Target, a DUF4065 domain-containing protein from Campylobacterales (possibly one domain of it): MEILSIVAYFVKNSKIQLTKGRLNKLVYLADWKFSLDYNKQISKINWKFNHYGPYVDDIENSIVNDSLNRFEIVADTTYFGSQKYIIKMKQDLNFSLPNNEEKRVLDLIIELTDELNWTDFINLVYSTYPIKVTSRGDIMDLVKLSKEYKNTKR

Starting minibinder, 66 residues: MSSAESDDLAGLTEEERRARLDQIRRDYFGDPSEQKSPKELMENFEGHEDSEDYQELEDVYRAELR

Computed backbone of the complex, before any changes:
């Protein structure tokens, strides 16, 4: 599934506003769950565990480089003067639909996360097996790691 | 197939749905016994306090001190 189609699905179907950081983690969780269930990712993202958590530039770059300009990035300032970036959809146009398996996982991730406060959401993400076993700075091969995780759970 | 069927929320009562979601969180996303406070989570960002994740955790932490 193309990155921007996944982003559109989350932005359209989530009941909350999605920041750039939260969106990165939602796509990570979906790819992790899909790897557990189907031995492949929904996206083609090569996930990294870096100092910002599971994070890649691919999502923001896809939004910024969208020739149809279907999203906007809205800057907001926290109480402490730092920036956060809210991703909003301007046009629901020419996105691919998920297949049944993809839709099931995307809907599940929304259901698991929309009602979580930030502390609980970050806990959910940082408790996942790939984060726990990957050295900071390394690539997380979610398909390989999903097989390892299932072997430890037998 | 069996794990995908256990994740299905369709046709459940609200109580059954909540229980299924709690089981999914435990099985696939994290052990609740490993949950950390906002302050403990902020330690994951040592040297990178400019991140959105850190800034929102800091807001939660300060709100809890009031």
């Amino acid at each position: 599934m193309e990155i921007l189609s996944i982003v559109a699905y989350f932005v359209k179907n989530s009941k909350i506003q999605l920041t750039k950081g939260r969106l990165n983690k939602l796509v990570y969780l979906a790819d992790w769950k899909f790897s557990l269930d189907y031995n492949k990712q929904i996206s083609k993202i090569n996930w990294k565990f870096n100092h910002y958590g599971p994070y890649v530039d691919d999502i923001e770059n896809s939004i910024v480089n969208d020739s149809l300009n279907r999203f906007e990035i809205v800057a907001d300032t926290t109480y402490f003067g730092s920036q956060k970036y809210i991703i909003k959809m301007k046009q629901d146009l020419n996105f691919s639909l998920p297949n049944n398996e993809e839709k099931r996982v995307l809907d599940l991730i929304i259901e698991l996360t929309d009602e979580l406060n930030w502390t609980d959401f970050i806990n959910l993400v940082y408790s996942t097996y790939p984060i726990k076993v990957t050295s900071r700075g390394d690539i997380m091969d979610l398909v390989k790691l999903s097989k390892e995780y299932k072997n430890t759970k037998r | 197939m069996s794990s995908a069927e256990s994740d299905d929320l369709a046709g459940l009562t609200e109580e059954e749905r909540r229980a299924r979601l709690d089981q999914i969180r435990r099985d696939y996303f994290g052990d609740p016994s490993e949950q950390k406070s906002p302050k403990e989570l902020m330690e994951n960002f040592e040297g990178h306090e400019d991140s959105e994740d850190y800034q929102e955790l800091e807001d939660v932490y300060r709100a809890e001190l009031r």

The site is largely helical. The binder's first helix lies against a hydrophobic patch around target L108, L112 and L124, its second crosses target I122 and N123, and its third runs past target W118 to the loop bearing F80. Every structure and outcome here is a computed prediction, and none comes from measurement. Each step mutates the baseline, the best design so far.

## Step 1: Y28L+E56L

What happens when Y28L+E56L puts leucines into the first and third helices? The pair is predicted to be neutral, and the baseline stays. Binder L28 still touches target K33 but loses the tyrosine's packing on L36 and the backbone hydrogen bond to W32. Binder L56 keeps target W118 while giving up a salt bridge to K84. New contacts with target F80 may offset these losses.

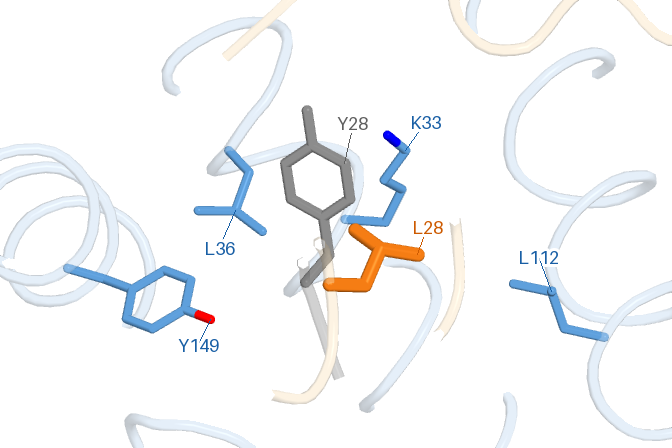
Y28L is shown with the old side chain gray, the new one orange, and target K33, L36, L112 and Y149 blue. Only one of the repeated predictions is pictured each time, with dashes for its possible hydrogen bonds; the description keeps to bonds found in a majority of the models.

## Step 2: R25E+D59E

Do two glutamates in those same helices, R25E+D59E, make a difference? Expected affinity is about the same, so neither is kept. Binder E25 loses the arginine's hydrogen bond to the backbone of target L112. The longer acid at binder position 59 forms hydrogen bonds to target T78 and the F80 backbone, perhaps an even trade.

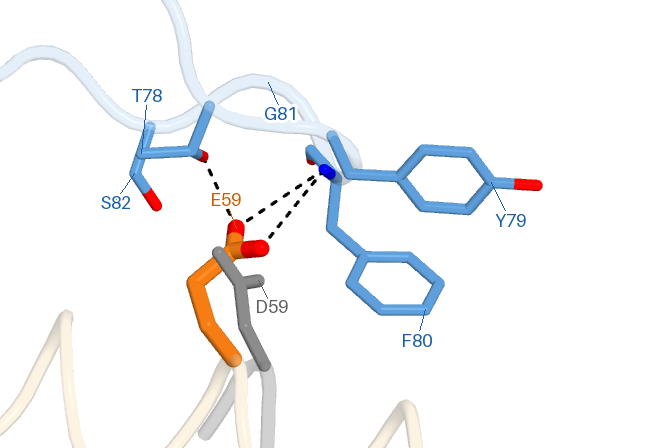
D59E appears beside target T78, F80 and S82.

## Step 3: L41S+L57M

How does the binder respond to L41S+L57M, in the second and third helices? It is less likely to bind, by the model, and the baseline stands. Binder L41 rested on target I122 and N123, and binder L57 on target W118. The mutant cannot be placed reliably, so its contacts are unknown. Small, polar serine may cover isoleucine poorly, but either mutation could be responsible.

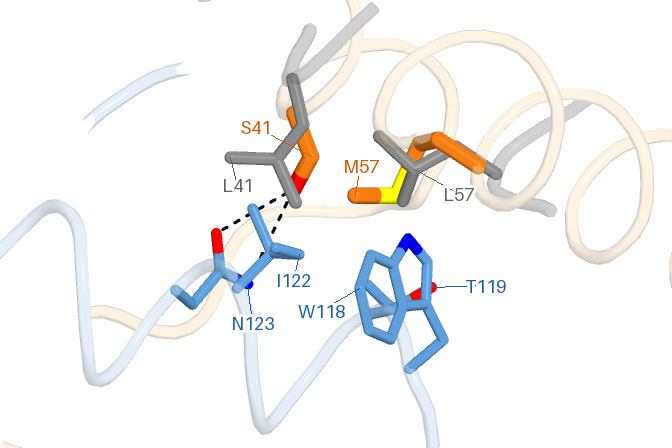
L41S and L57M are shown with target W118, T119, I122 and N123.

## Step 4: A4P+H48K

What about two loop mutations, A4P+H48K? They are level with the baseline by the score and are set aside. Binder P4 settles against target Y38 and R104, which alanine only grazed, and binder K48 touches target H51 as histidine did. Elsewhere, hydrogen bonds to target T128 and Y52 disappear, possibly cancelling any gain.

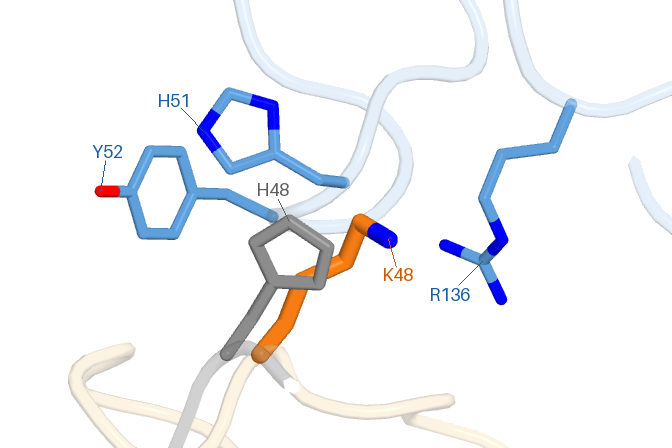
H48K is drawn with target H51, Y52 and R136.

## Step 5: E52Y

Suppose E52Y places a ring at the start of the third helix: what follows? Predicted binding hardly changes, and glutamate stays. It touched target T19 and K84 and hydrogen bonded to the G21 backbone. Tyrosine instead bonds to target K20 and lies against K20 and Y85, suggesting that a long polar side chain has more than one option here.

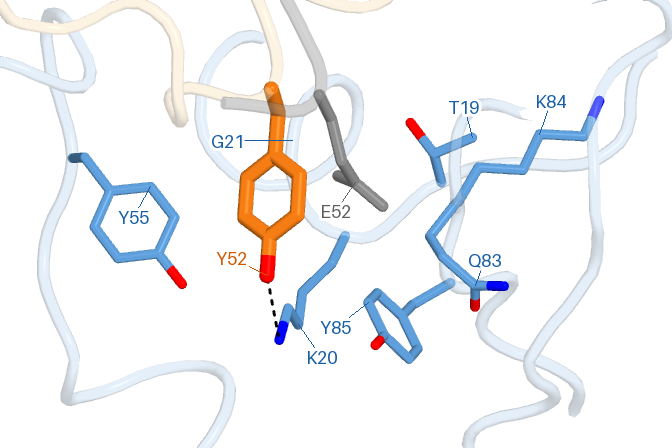
E52Y is shown among target T19, K20, G21, K84 and Y85.

## Step 6: Q35Y

And a tyrosine in the loop after the first helix, Q35Y? This mutation is expected to enhance affinity, and it enters the baseline. Glutamine contacted target N123, whereas tyrosine reaches both N123 and L124. The broad ring plausibly covers more of the hydrophobic patch's edge, although the L124 contact does not persist in later models. Binder D53 also gains a hydrogen bond to target Y126.

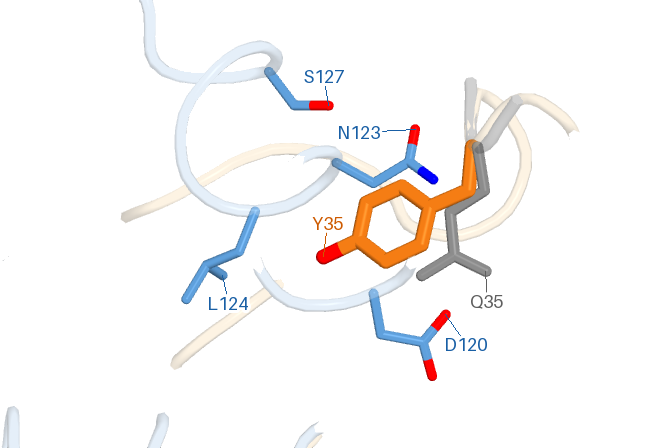
Q35Y appears with target D120, N123, L124 and S127.

## Step 7: S2F+E56Q

What does S2F+E56Q do, at the N-terminus and in the third helix? The design is predicted to bind more tightly, and both mutations are carried forward. Binder S2 had no stable partner, but phenylalanine lies against target L36, Y149 and K150, whose nonpolar portions suit a ring. Binder position 56 touches target W118 before and after. The new packing is the likelier explanation, though the pair was not separated.

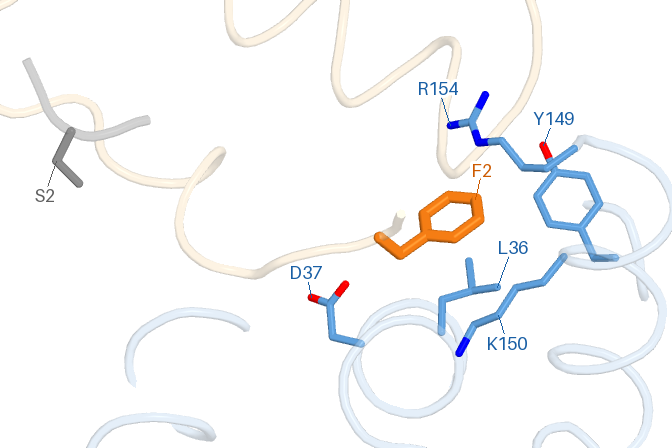
S2F is shown near target L36, Y149 and K150, with the old binder laid onto the new pose.

## Step 8: I24V+E52D

Does it matter if I24V+E52D trims one carbon from each of two helical side chains? The pair is predicted to be deleterious and is dropped. Binder V24 touches target L108 as isoleucine did. Binder D52, however, only brushes the surface where glutamate hydrogen bonded to target T19 and the G21 backbone. Since charge is conserved, lost reach is a plausible cause.

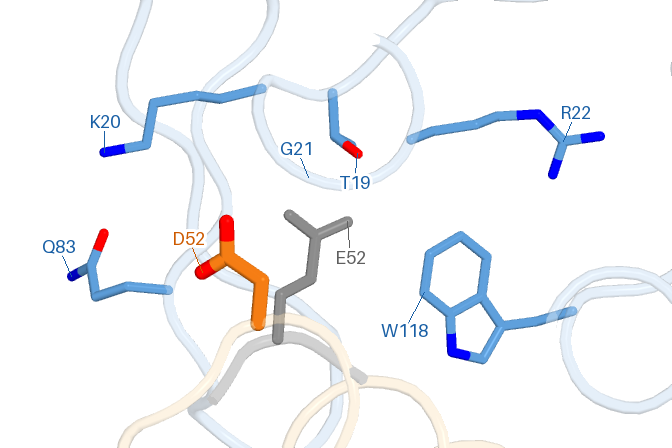
E52D is drawn among target T19, K20, G21, Q83 and W118.

## Step 9: F45M+R66Q

How does F45M+R66Q fare, changing the second helix and the last residue? It is superior by the score and becomes the baseline. Flexible methionine takes over the phenylalanine's contact with target Y126, and binder Q66 meets target F80, where arginine had no lasting contact. Binder H48 and D50 also gain hydrogen bonds to target R136 and H51, respectively. The benefit could come from either region.

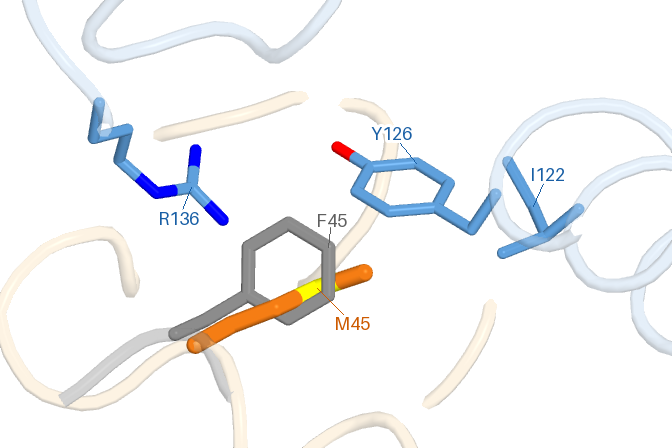
F45M appears beside target I122, Y126 and R136.

## Step 10: D50K+Q66Y

What comes of D50K+Q66Y, a charge reversal in a loop and a ring at the C-terminus? Together they are expected to reduce affinity, so the baseline holds. Binder K50 loses the aspartate's hydrogen bond and packing with target H51, and binder Y66 leaves target F80. Lysine cannot accept a hydrogen bond as aspartate can, which may be part of the cost.

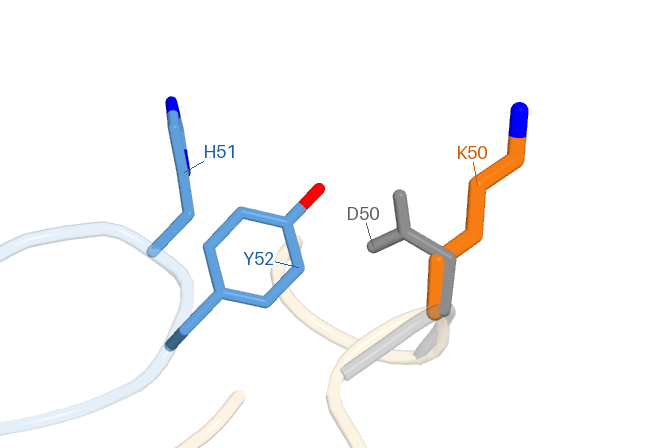
D50K is shown with target H51 and Y52.

## Step 11: E52N+R62N

What if E52N+R62N replaces two charges in the third helix with amides? This variant is predicted to bind more weakly and is not kept. Binder N62 still contacts target F80, but binder N52 loses the hydrogen bonds to target T19 and G21. As with aspartate, the side chain may be too short, though asparagine's modest helix propensity could matter at both positions.

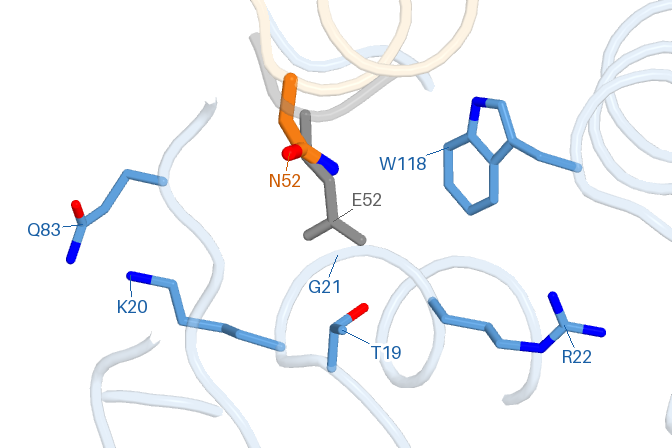
E52N is drawn with target T19, G21, Q83 and W118.

## Step 12: M45Y+G47N+D50L

Where does M45Y+G47N+D50L take the second helix and the following loop? The result is inferior by the score, leaving the baseline unchanged. Binder Y45 adds a hydrogen bond to target Y126, while binder N47 finds no steady partner. Binder L50 cannot replace the aspartate's bond to target H51, and binder H48 loses its bonds to target H51 and R136. Disrupting this polar network seems to outweigh the gain.

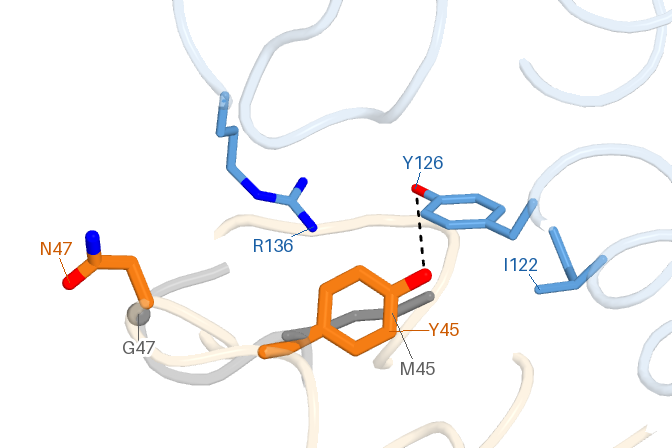
M45Y and G47N appear with target I122, Y126 and R136.

## Step 13: G30N+D53V

What should we expect from G30N+D53V, just after the first helix and early in the third? By the model, the design is far less likely to bind, and it is discarded. Binder V53 touches target W118 and I122 but loses the aspartate's salt bridge to K25 and hydrogen bond to Y126. Binder N30 gains contact with target L124, although replacing glycine may strain the loop.

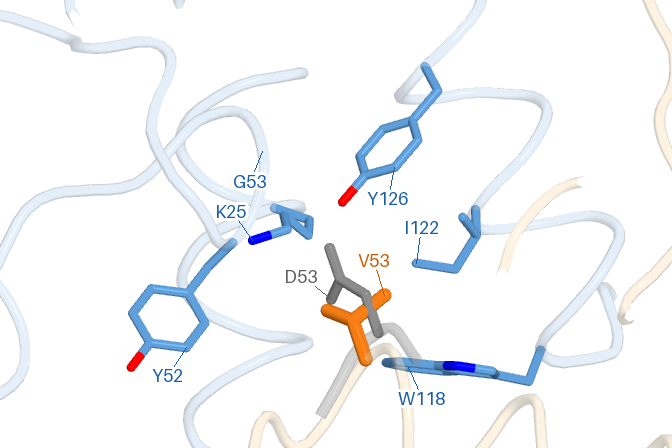
D53V is shown among target K25, W118, I122 and Y126.

## Step 14: D53I

How does D53I behave on its own? It is expected to reduce affinity, so aspartate remains. Isoleucine lies against target K25, W118 and I122 and preserves the backbone bond to W118, yet the salt bridge and the bond to Y126 are gone. Greasy contact apparently cannot replace them. As in the previous step, binder H48 and D50 also lose hydrogen bonds, suggesting that the aspartate helps position that loop.

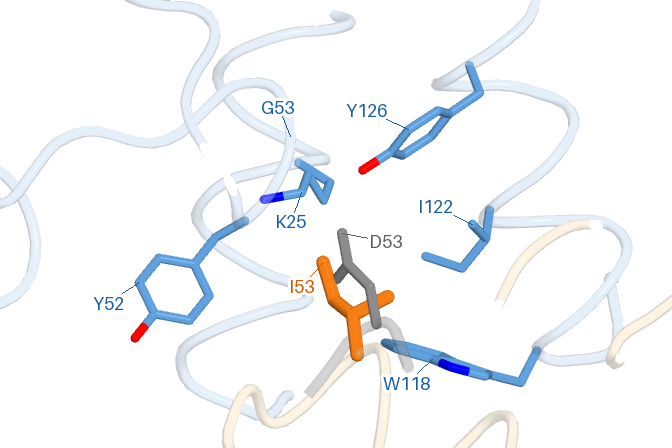
D53I is drawn among target K25, W118, I122 and Y126.

## Step 15: A4P+N44M+H48N

What does A4P+N44M+H48N bring to the N-terminus, second helix and following loop? The combination is predicted to be beneficial, and all three join the baseline. Binder P4 rests on target D37 and Y38, where its rigid ring may steady the tail. Binder M44 only skims target R136, like the asparagine before it. Binder N48 keeps both target H51 and R136 but hydrogen bonds only to H51. A4P was also in a neutral pair, so no single mutation can take the credit.

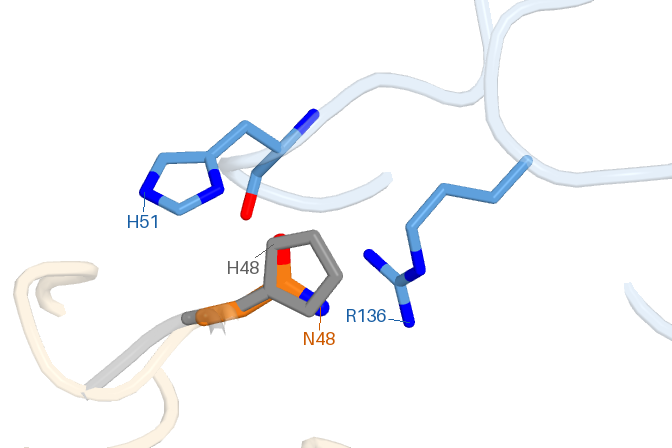
H48N appears with target H51 and R136.

## Step 16: F29G+Y35Q

What is the effect of F29G+Y35Q, at the end of the first helix and in the next loop? The design is predicted to bind much more weakly, and the baseline stays. Binder F29 nestled among target L29, W32, K33, I109, L112, L124 and T128, whereas glycine merely grazes S127. Emptying this largely hydrophobic pocket is probably the main cost. Binder Q35 still touches target N123, but it reverses an earlier favorable mutation and may contribute.

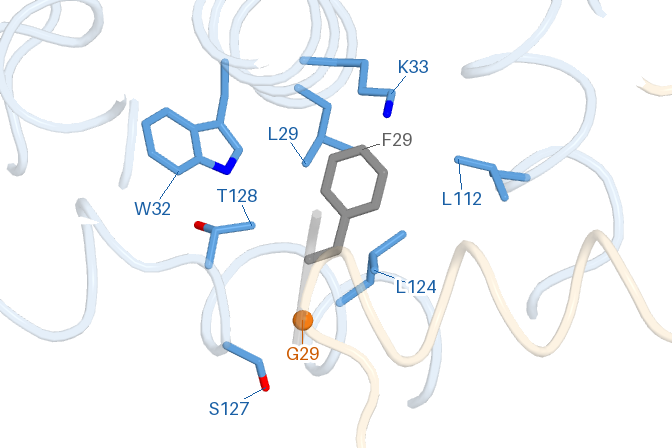
F29G is shown with target L29, W32, K33, L112, L124 and T128.

## Step 17: N48Y

Does a larger loop residue, N48Y, shift the balance? The mutation is predicted to be neutral and is not adopted. Tyrosine lies against target H51 and R136 as asparagine did, without the hydrogen bond to H51. That bond appears dispensable when a ring maintains the packing.

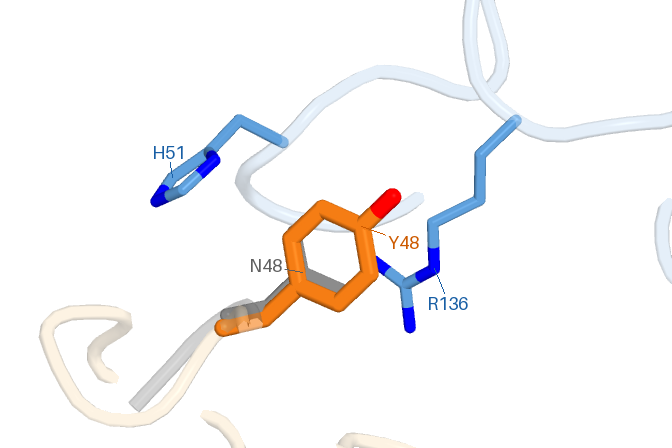
N48Y is drawn beside target H51 and R136.

## Step 18: F2Y+D27L

How about F2Y+D27L, in the N-terminal tail and first helix? Affinity is expected to fall, and neither mutation is kept. Binder Y2 hydrogen bonds to target K33 and D37, abandoning the phenylalanine's place against L36, Y149, K150 and K153. Binder L27 retains the backbone bond to target Y149. The hydroxyl may draw the ring away from useful packing, though the lost charge at binder position 27 could also count.

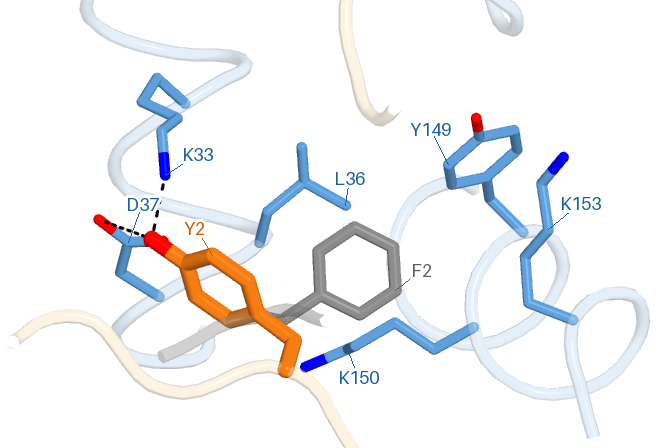
F2Y appears with target K33, L36, D37, Y149, K150 and K153.

## The resulting design

The best design is the baseline from step 15, carrying S2F+A4P+Q35Y+N44M+F45M+H48N+E56Q+R66Q. It is far superior to the start by the score, and its interface is predicted with confidence.

Its sequence: MFSPESDDLAGLTEEERRARLDQIRRDYFGDPSEYKSPKELMEMMEGNEDSEDYQQLEDVYRAELQ

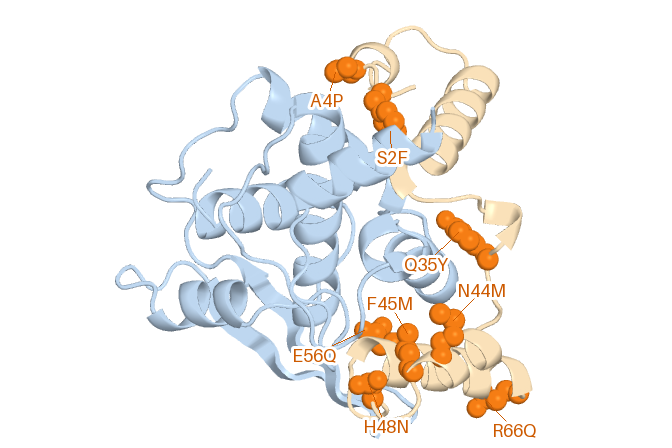
The whole complex shows the target in pale blue and the binder in pale orange, with side chains that differ from the start as orange spheres.

## What the target wants

The predictions favor hydrophobic anchors spread along the binder: F29 in the pocket around target W32, L112 and L124, F2 against target L36 and Y149, and leucines at binder positions 41 and 57 over target I122 and W118. The evidence for each comes from paired mutations. Tyrosine at binder position 35, beside target N123, is the one gain shown in isolation.

They also favor particular polar contacts. The clearest is binder D53, an acid paired with target K25 and Y126. Binder position 52 appears to need reach toward target T19 through G21, which glutamate or tyrosine supplies, and binder D50 suits target H51. Binder position 48 is more permissive, with asparagine and tyrosine about equal. Binder P4, M45 and Q66 arrived in favorable combinations, so their separate worth is uncertain.

On the binder, the predictions argue against a hydrophobic residue at 53 and, with less certainty about individual causes, against removing the ring at 29, shortening 52, replacing the acid at 50 or adding a hydroxyl to the ring at 2. They favor adding packing at the edges of the site while the central pocket stays filled and the polar network stays intact.